# Substitutions in a nanobody against an SCP-2 family protein

The target is an SCP-2 sterol transfer family protein from Micromonosporaceae.

Target sequence: MSHAADDDIEAFFDRVARFGYEPRLERTSGTMRFEIFDDQRADQETDHWLVTFSRGHLDASRGQHPADTVIRIDRATFRDLITGRANMVENWLRNRVQAFGAPTLLFQFWLIPGLFPGPPDADHPRDFVRRARR

Starting nanobody: QVKLEESGGGLVQAGRSLRLSCAASEHTFSNYVMGWFRQAPGKERESVAVISGDGILISYADSVKGRFTISRDNAKKTLYLQMNSLKPEDTAVYYCAAVNLYDADDKSWGQGTQVTVSS

The predicted pose of the binder on its target:
Amino acid sequence: MSHAADDDIEAFFDRVARFGYEPRLERTSGTMRFEIFDDQRADQETDHWLVTFSRGHLDASRGQHPADTVIRIDRATFRDLITGRANMVENWLRNRVQAFGAPTLLFQFWLIPGLFPGPPDADHPRDFVRRARR
Amino acid sequence: QVKLEESGGGLVQAGRSLRLSCAASEHTFSNYVMGWFRQAPGKERESVAVISGDGILISYADSVKGRFTISRDNAKKTLYLQMNSLKPEDTAVYYCAAVNLYDADDKSWGQGTQVTVSS
């Protein structure tokens, strides 16, 4: 029951950590931490995941580290986003995603080809992506 | 808060093309991630396409890949959706949306433009 749900989120951040380099983000550096909480389970620990951008190189690690932007989002919504069942811009506009700091990295992150959506319905990470030019 | 106005909707035969436009009111249009969304009768609003501020990163819904093209002209503060090979299933109200990358409170929807595709 809870095992399958936790596996999806951890698997996503494992993919982020192994993603390596996105050339379209070569001029992008910074840190973004996800605070993933459970609306229905007040006794559930909030999960913290740090995503680091270093001139297009990605990394992810668990932990409540300082970050340039903190994204607060409930677990069910996060799962829908990483499996391709929901769109980040739509959920942002509906106030289902909260940012403390500028949301710049969040939207650049969301649009990385090949990172979203997650398995098993994640067979379309090659959405139409215009190659980067100045 | 950014103001958005869609145009270009109408009635069109299946297989034909239509181009939607969305005009924005803000000086620094490139600060916004922009998108097109649609809502068919009796259905929930769904994402169609999203484009980054500089136009480099683009995402499409599977149902429109290869048929629709999102683009933007930052000098004219205008977002476009070129819709080719239209199908009756594309019938919906199309909404423009904008989110400021540097101001979390600066976000909005347009009022929508109706697209109706007849067979």

Every structure and outcome here is a computed prediction, not a measurement.

## I56R/V99P/L101P

What do I56R in CDR2 and V99P/L101P in CDR3 do? In the starting nanobody, our first template, I56 touches target R24, V99 meets target W92, L93 and F107, and L101 contacts target F107 while its backbone hydrogen-bonds to target T104.

The mutant is expected to be a much weaker binder, with no reliable pose. Proline lacks a backbone NH and may distort CDR3, though the arginine could also be repelled by target R24.

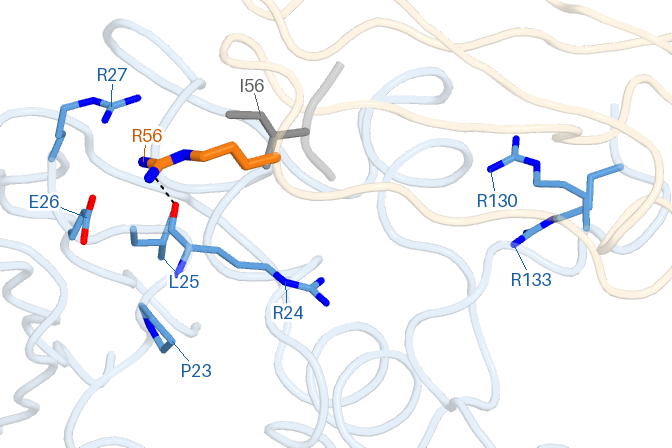
I56R near target R24 and E26, with the old side chain gray, the new one orange and target residues blue. In every panel, a dashed line is a polar contact in that particular model; the text follows the consensus of the predictions, so the two can differ.

## V33I/I56F/L101I

How about the hydrophobic swaps V33I/I56F/L101I? V33 in CDR1 rests on target F107, I56 on target R24, and L101 on target T104 and F107.

A much stronger binder is expected, and it becomes the template. I33 now also reaches target L111, I101 keeps the leucine's contacts, and F56 only grazes target R24. The pose shifts: binder D54 forms a salt bridge with target R24, V50 meets target W110, and R45 gains a backbone hydrogen bond to target R94. Fuller hydrophobic packing probably helps, but no substitution can be credited alone.

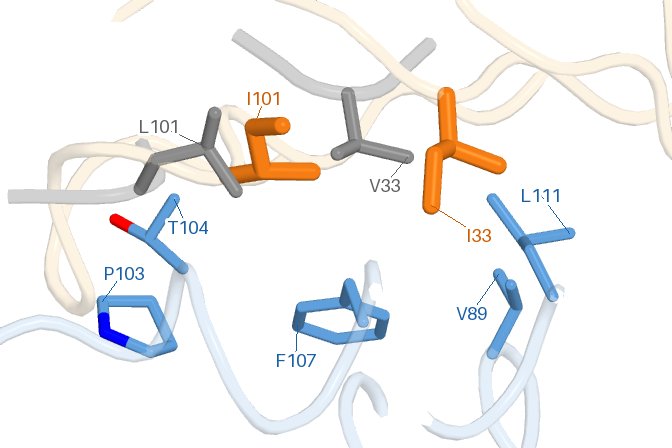
L101I and V33I beside target T104, F107 and L111.

## F56H/A97E/A104L

What follows from F56H/A97E/A104L? F56 skims target R24, while in CDR3, A97 brushes target L93 and A104 sits against target W92 and P103.

This mutant is expected to bind far more weakly and cannot be placed with confidence. A charge beside target L93 may be costly, or the new leucine may crowd target W92.

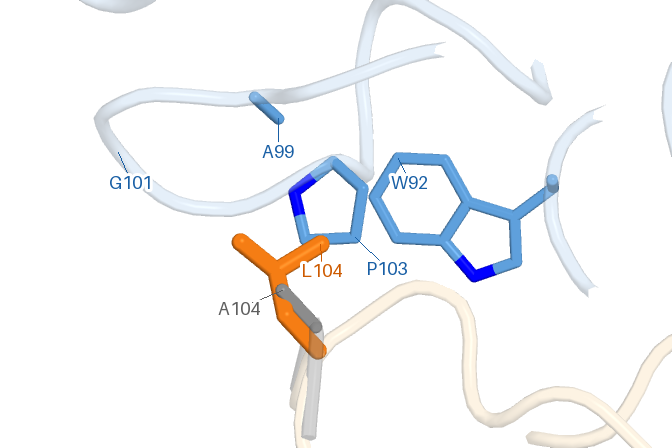
A104L laid onto the template's pose, near target W92 and P103.

## F56W/K107W/S108I

How does the bulkier F56W/K107W/S108I fare? F56 lightly touches target R24, as S108 does target L93. K107 in CDR3 lies along target W92 and L93, hydrogen-bonding to the target's W92 backbone and N95.

It is expected to be a much weaker binder. No dependable pose emerges, so lost lysine hydrogen bonds and crowding are only possible explanations.

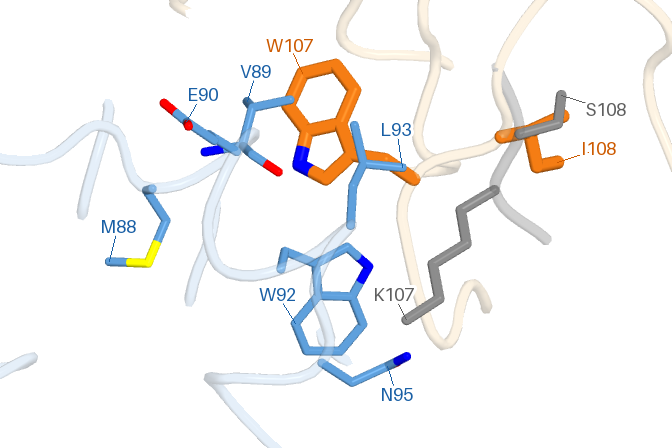
K107W and S108I on the template's pose, beside target W92, L93 and N95.

## D54S/F56G/K107L

What happens with D54S/F56G/K107L? D54 pairs with target R24, which F56 grazes, and K107 engages target W92, L93 and N95.

The prediction is a far weaker binder with an uncertain pose. Serine cannot form the salt bridge, leucine's side chain cannot hydrogen-bond, and glycine may loosen CDR2. Any of these could contribute.

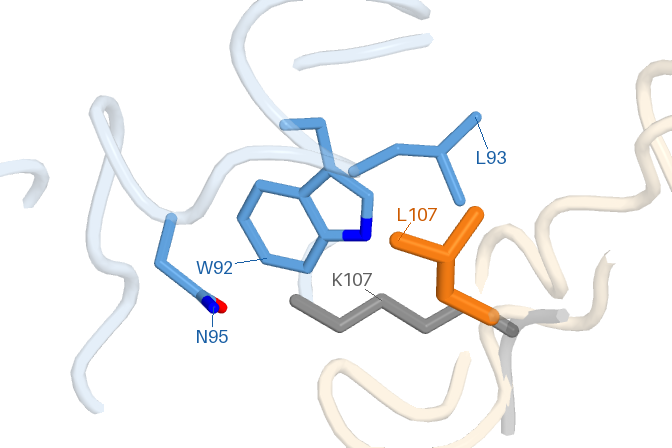
K107L on the template's pose, with target W92, L93 and N95.

## I33P

What does I33P do alone? The template's I33 nestles against target F107 and L111.

The mutant is expected to be a much weaker binder, and the complex cannot be modelled reliably. Proline probably gives up isoleucine's hydrophobic reach and disturbs the backbone at the end of CDR1.

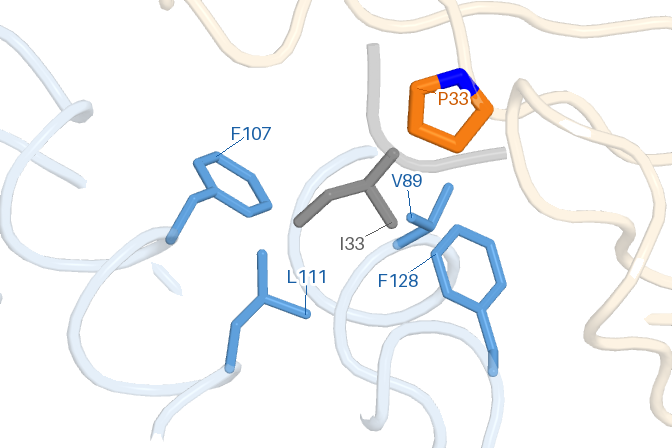
I33P near target V89, F107 and L111.

## F56W/A97V/Y102H

Where does F56W/A97V/Y102H lead? F56 and A97 make glancing contact with target R24 and L93 respectively, and Y102 in CDR3 leans on target T104.

Much weaker binding is expected. Yet W56 contacts target R24 and P125, V97 presses on target L93, and H102 hydrogen-bonds to target T104. These contacts do not explain the loss.

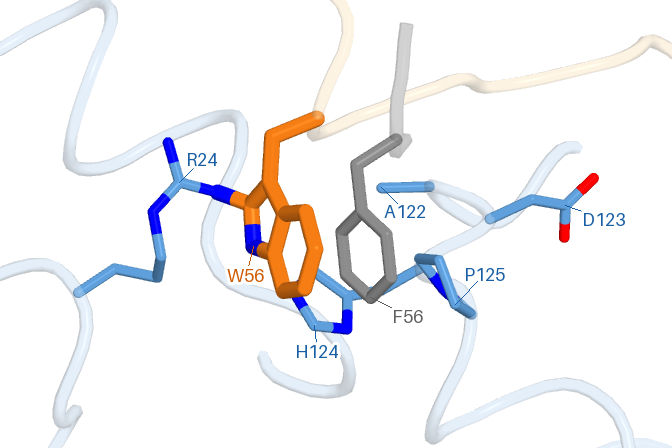
F56W beside target R24 and P125.

## L57Y

How does CDR2 respond to L57Y? L57 touches target R24, L111 and P120.

This mutant is expected to be a stronger binder and takes over as the template. In a shifted pose, Y57 lies against target W110 and L111, and binder D54 loses its salt bridge. Aromatic packing against the tryptophan plausibly outweighs that loss.

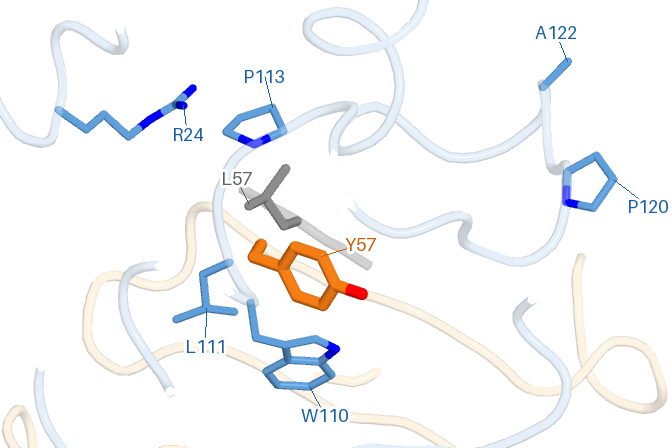
L57Y among target R24, W110, L111 and P120.

## K107H

What is the effect of K107H? The lysine runs along target W92 and L93 and hydrogen-bonds to the target's W92 backbone and N95.

A weaker binder is expected. H107 retains only the contact with target L93, probably because the shorter, stiffer histidine cannot reach the lysine's polar partners.

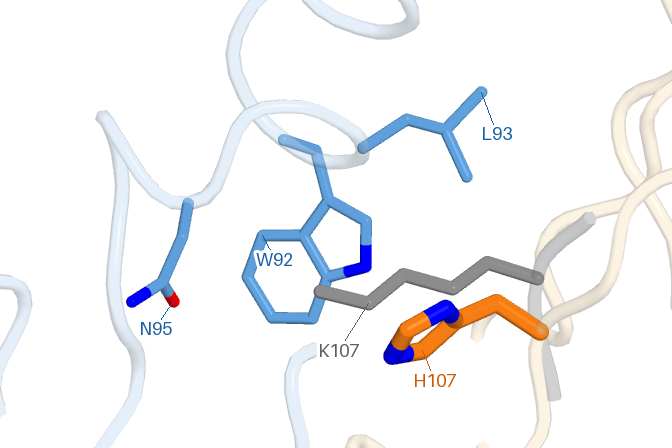
K107H with target W92, L93 and N95.

## A104P/D105Y/K107H

What if that histidine comes as part of A104P/D105Y/K107H? A104 touches target W92 and P103, D105 has no lasting target contact, and K107 holds target W92, L93 and N95.

The combination is expected to be a stronger binder and becomes the template. P104 adds contact with target F107 and a backbone hydrogen bond to target W92. Y105 covers target W92 and P103 and hydrogen-bonds to the backbone of target A99, while H107 touches only target L93.

As the pose shifts, binder E44 and D54 form salt bridges with target R94 and R24 respectively. I101 loses its hydrogen bonds to target T104, and V99 leaves target W92. Since K107H alone is unfavorable, the new grip from positions 104 and 105 probably compensates for it.

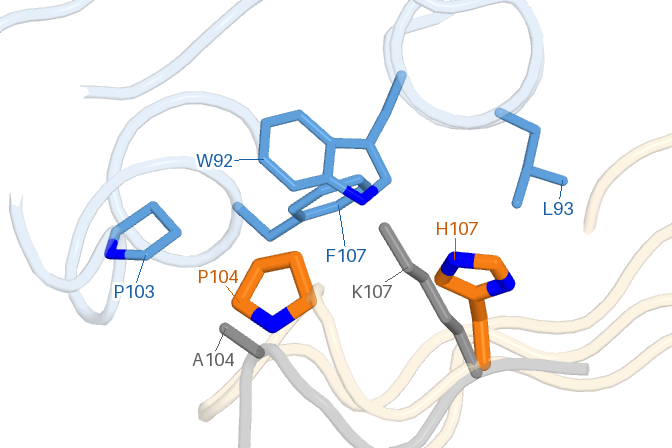
A104P and K107H near target W92, L93 and P103, with the earlier binder laid onto the mutant's pose.

## P104A

What happens when P104A restores the alanine? P104 contacts target W92, P103 and F107, with a backbone hydrogen bond to that tryptophan.

The reversion is expected to be a much weaker binder. A104 still touches target W92 and P103 but loses the hydrogen bond and target F107. Elsewhere, binder S47 loses a backbone hydrogen bond to target E90. Proline therefore matters in this template, perhaps by holding CDR3 in shape.

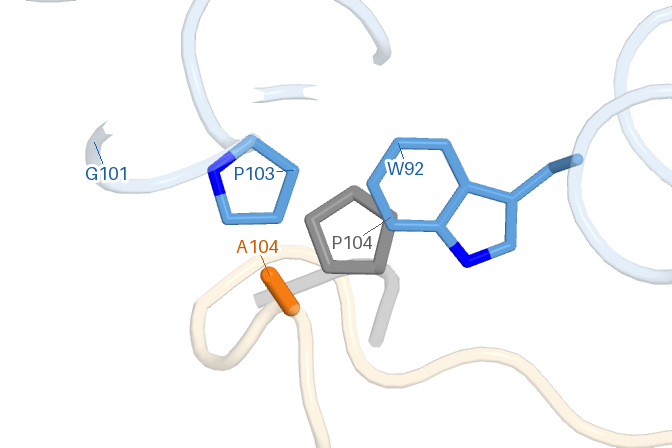
P104A beside target W92 and P103, with the template laid onto the mutant's pose.

## F56L/Y102A/Y105P

What comes of replacing aromatics through F56L/Y102A/Y105P? F56 now has no steady partner, Y102 rests on target Q108, and Y105 engages target W92, A99 and P103.

Binding is expected to be far weaker, with no trustworthy pose. Losing the tyrosines' packing is a plausible cause, as is strain from consecutive prolines.

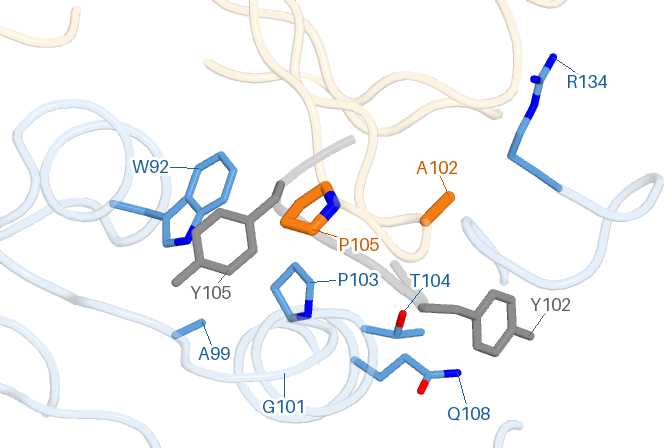
Y105P and Y102A near target W92, P103 and Q108.

## Y57F/I101V/Y105I

How does Y57F/I101V/Y105I compare? Y57 meets target W110 and L111, I101 meets target F107 and L111, and Y105 contacts target W92, A99 and P103.

It is expected to be a much weaker binder, and its placement is uncertain. Isoleucine cannot reproduce Y105's ring or hydroxyl, although trimming positions 57 and 101 may matter too.

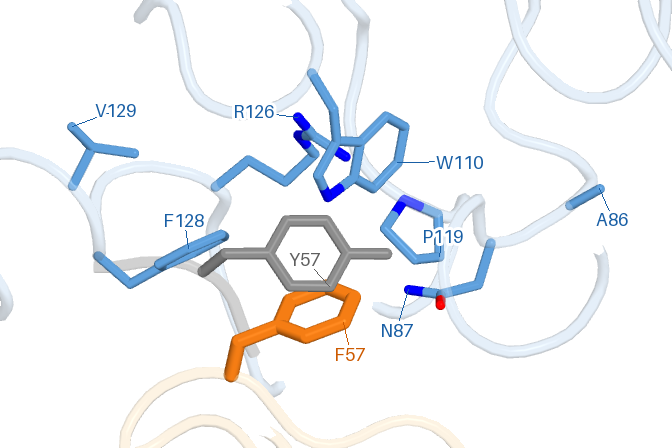
Y57F with target W110 and P119.

## G55V/Y102I/H107L

What about the aliphatic set G55V/Y102I/H107L? G55 in CDR2 makes no consistent contact, Y102 touches target Q108, and H107 touches target L93.

Here a far weaker binder is expected. V55 finds no steady partner, I102 merely brushes target T104, and L107 stays on target L93. The cost may come from losing the tyrosine's packing or glycine's backbone freedom.

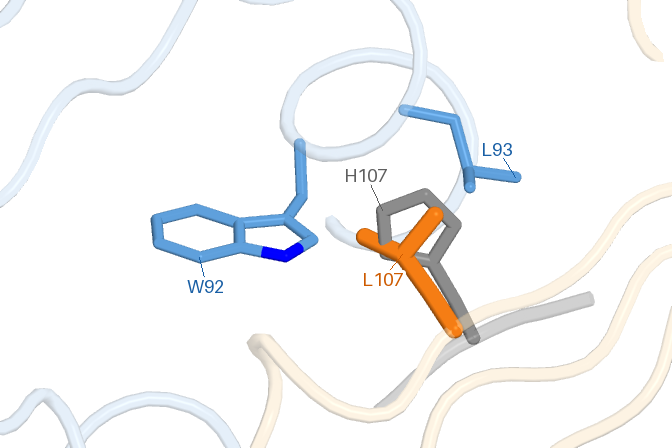
H107L beside target W92 and L93.

## F56S/Y57L/I101L

What does F56S/Y57L/I101L, which restores the original leucines, do? F56 lacks a regular contact, Y57 sits on target W110 and L111, and I101 on target F107 and L111.

The mutant is expected to be a much weaker binder, without a convincing pose. Undoing the favorable L57Y probably contributes, but its effect cannot be separated from the others.

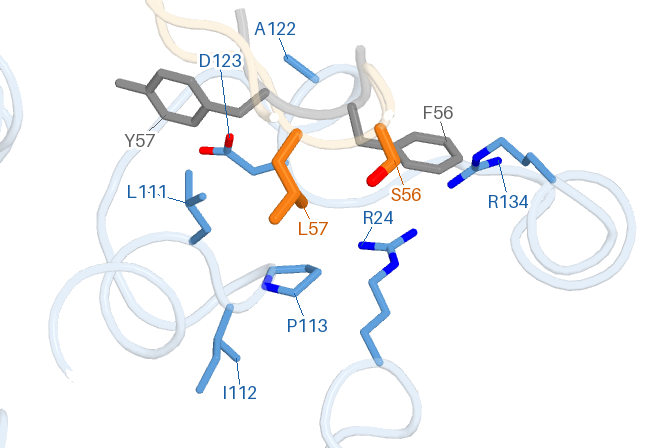
Y57L and F56S near target R24, L111 and P113.

## The resulting design

The best design overall carries V33I/I56F/L57Y/L101I/A104P/D105Y/K107H and is expected to be a much stronger binder than the starting nanobody.

Final sequence: QVKLEESGGGLVQAGRSLRLSCAASEHTFSNYIMGWFRQAPGKERESVAVISGDGFYISYADSVKGRFTISRDNAKKTLYLQMNSLKPEDTAVYYCAAVNIYDPYDHSWGQGTQVTVSS

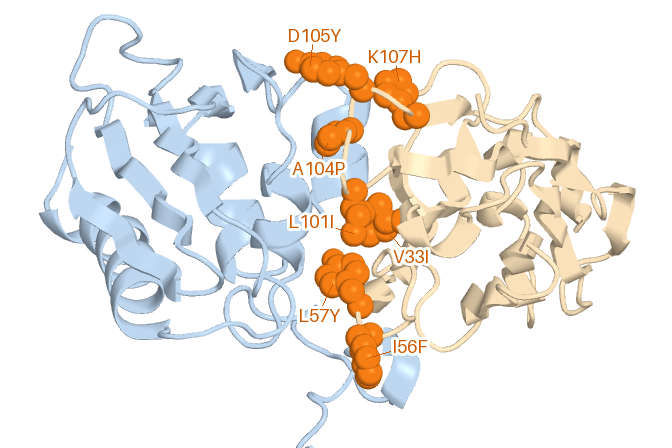
The final complex, with the target pale blue, the binder pale orange and side chains that differ from the start as orange spheres.

## What this target wants

The predictions favor hydrophobic coverage of the target's helical F107, W110 and L111. The binder supplies it with isoleucines at 33 and 101, which arrive together, and tyrosine at 57, which outperforms leucine in a direct comparison.

Around target W92 and L93, they favor proline at binder position 104, accompanied by an aromatic, hydrogen-bonding Y105 and a compact V99. At binder position 107, lysine beats histidine when compared alone, so H107 is best read as tolerated. Framework F37 and W109 add packing and acidic E44 and D54 pair with target arginines, though none of these is tested individually.

The predictions argue against proline at binder position 33 and against returning 104 to alanine. Prolines at 99 and 101, a charge at 97, and replacement of Y102 or Y105 also look risky, but that evidence comes only from combined substitutions.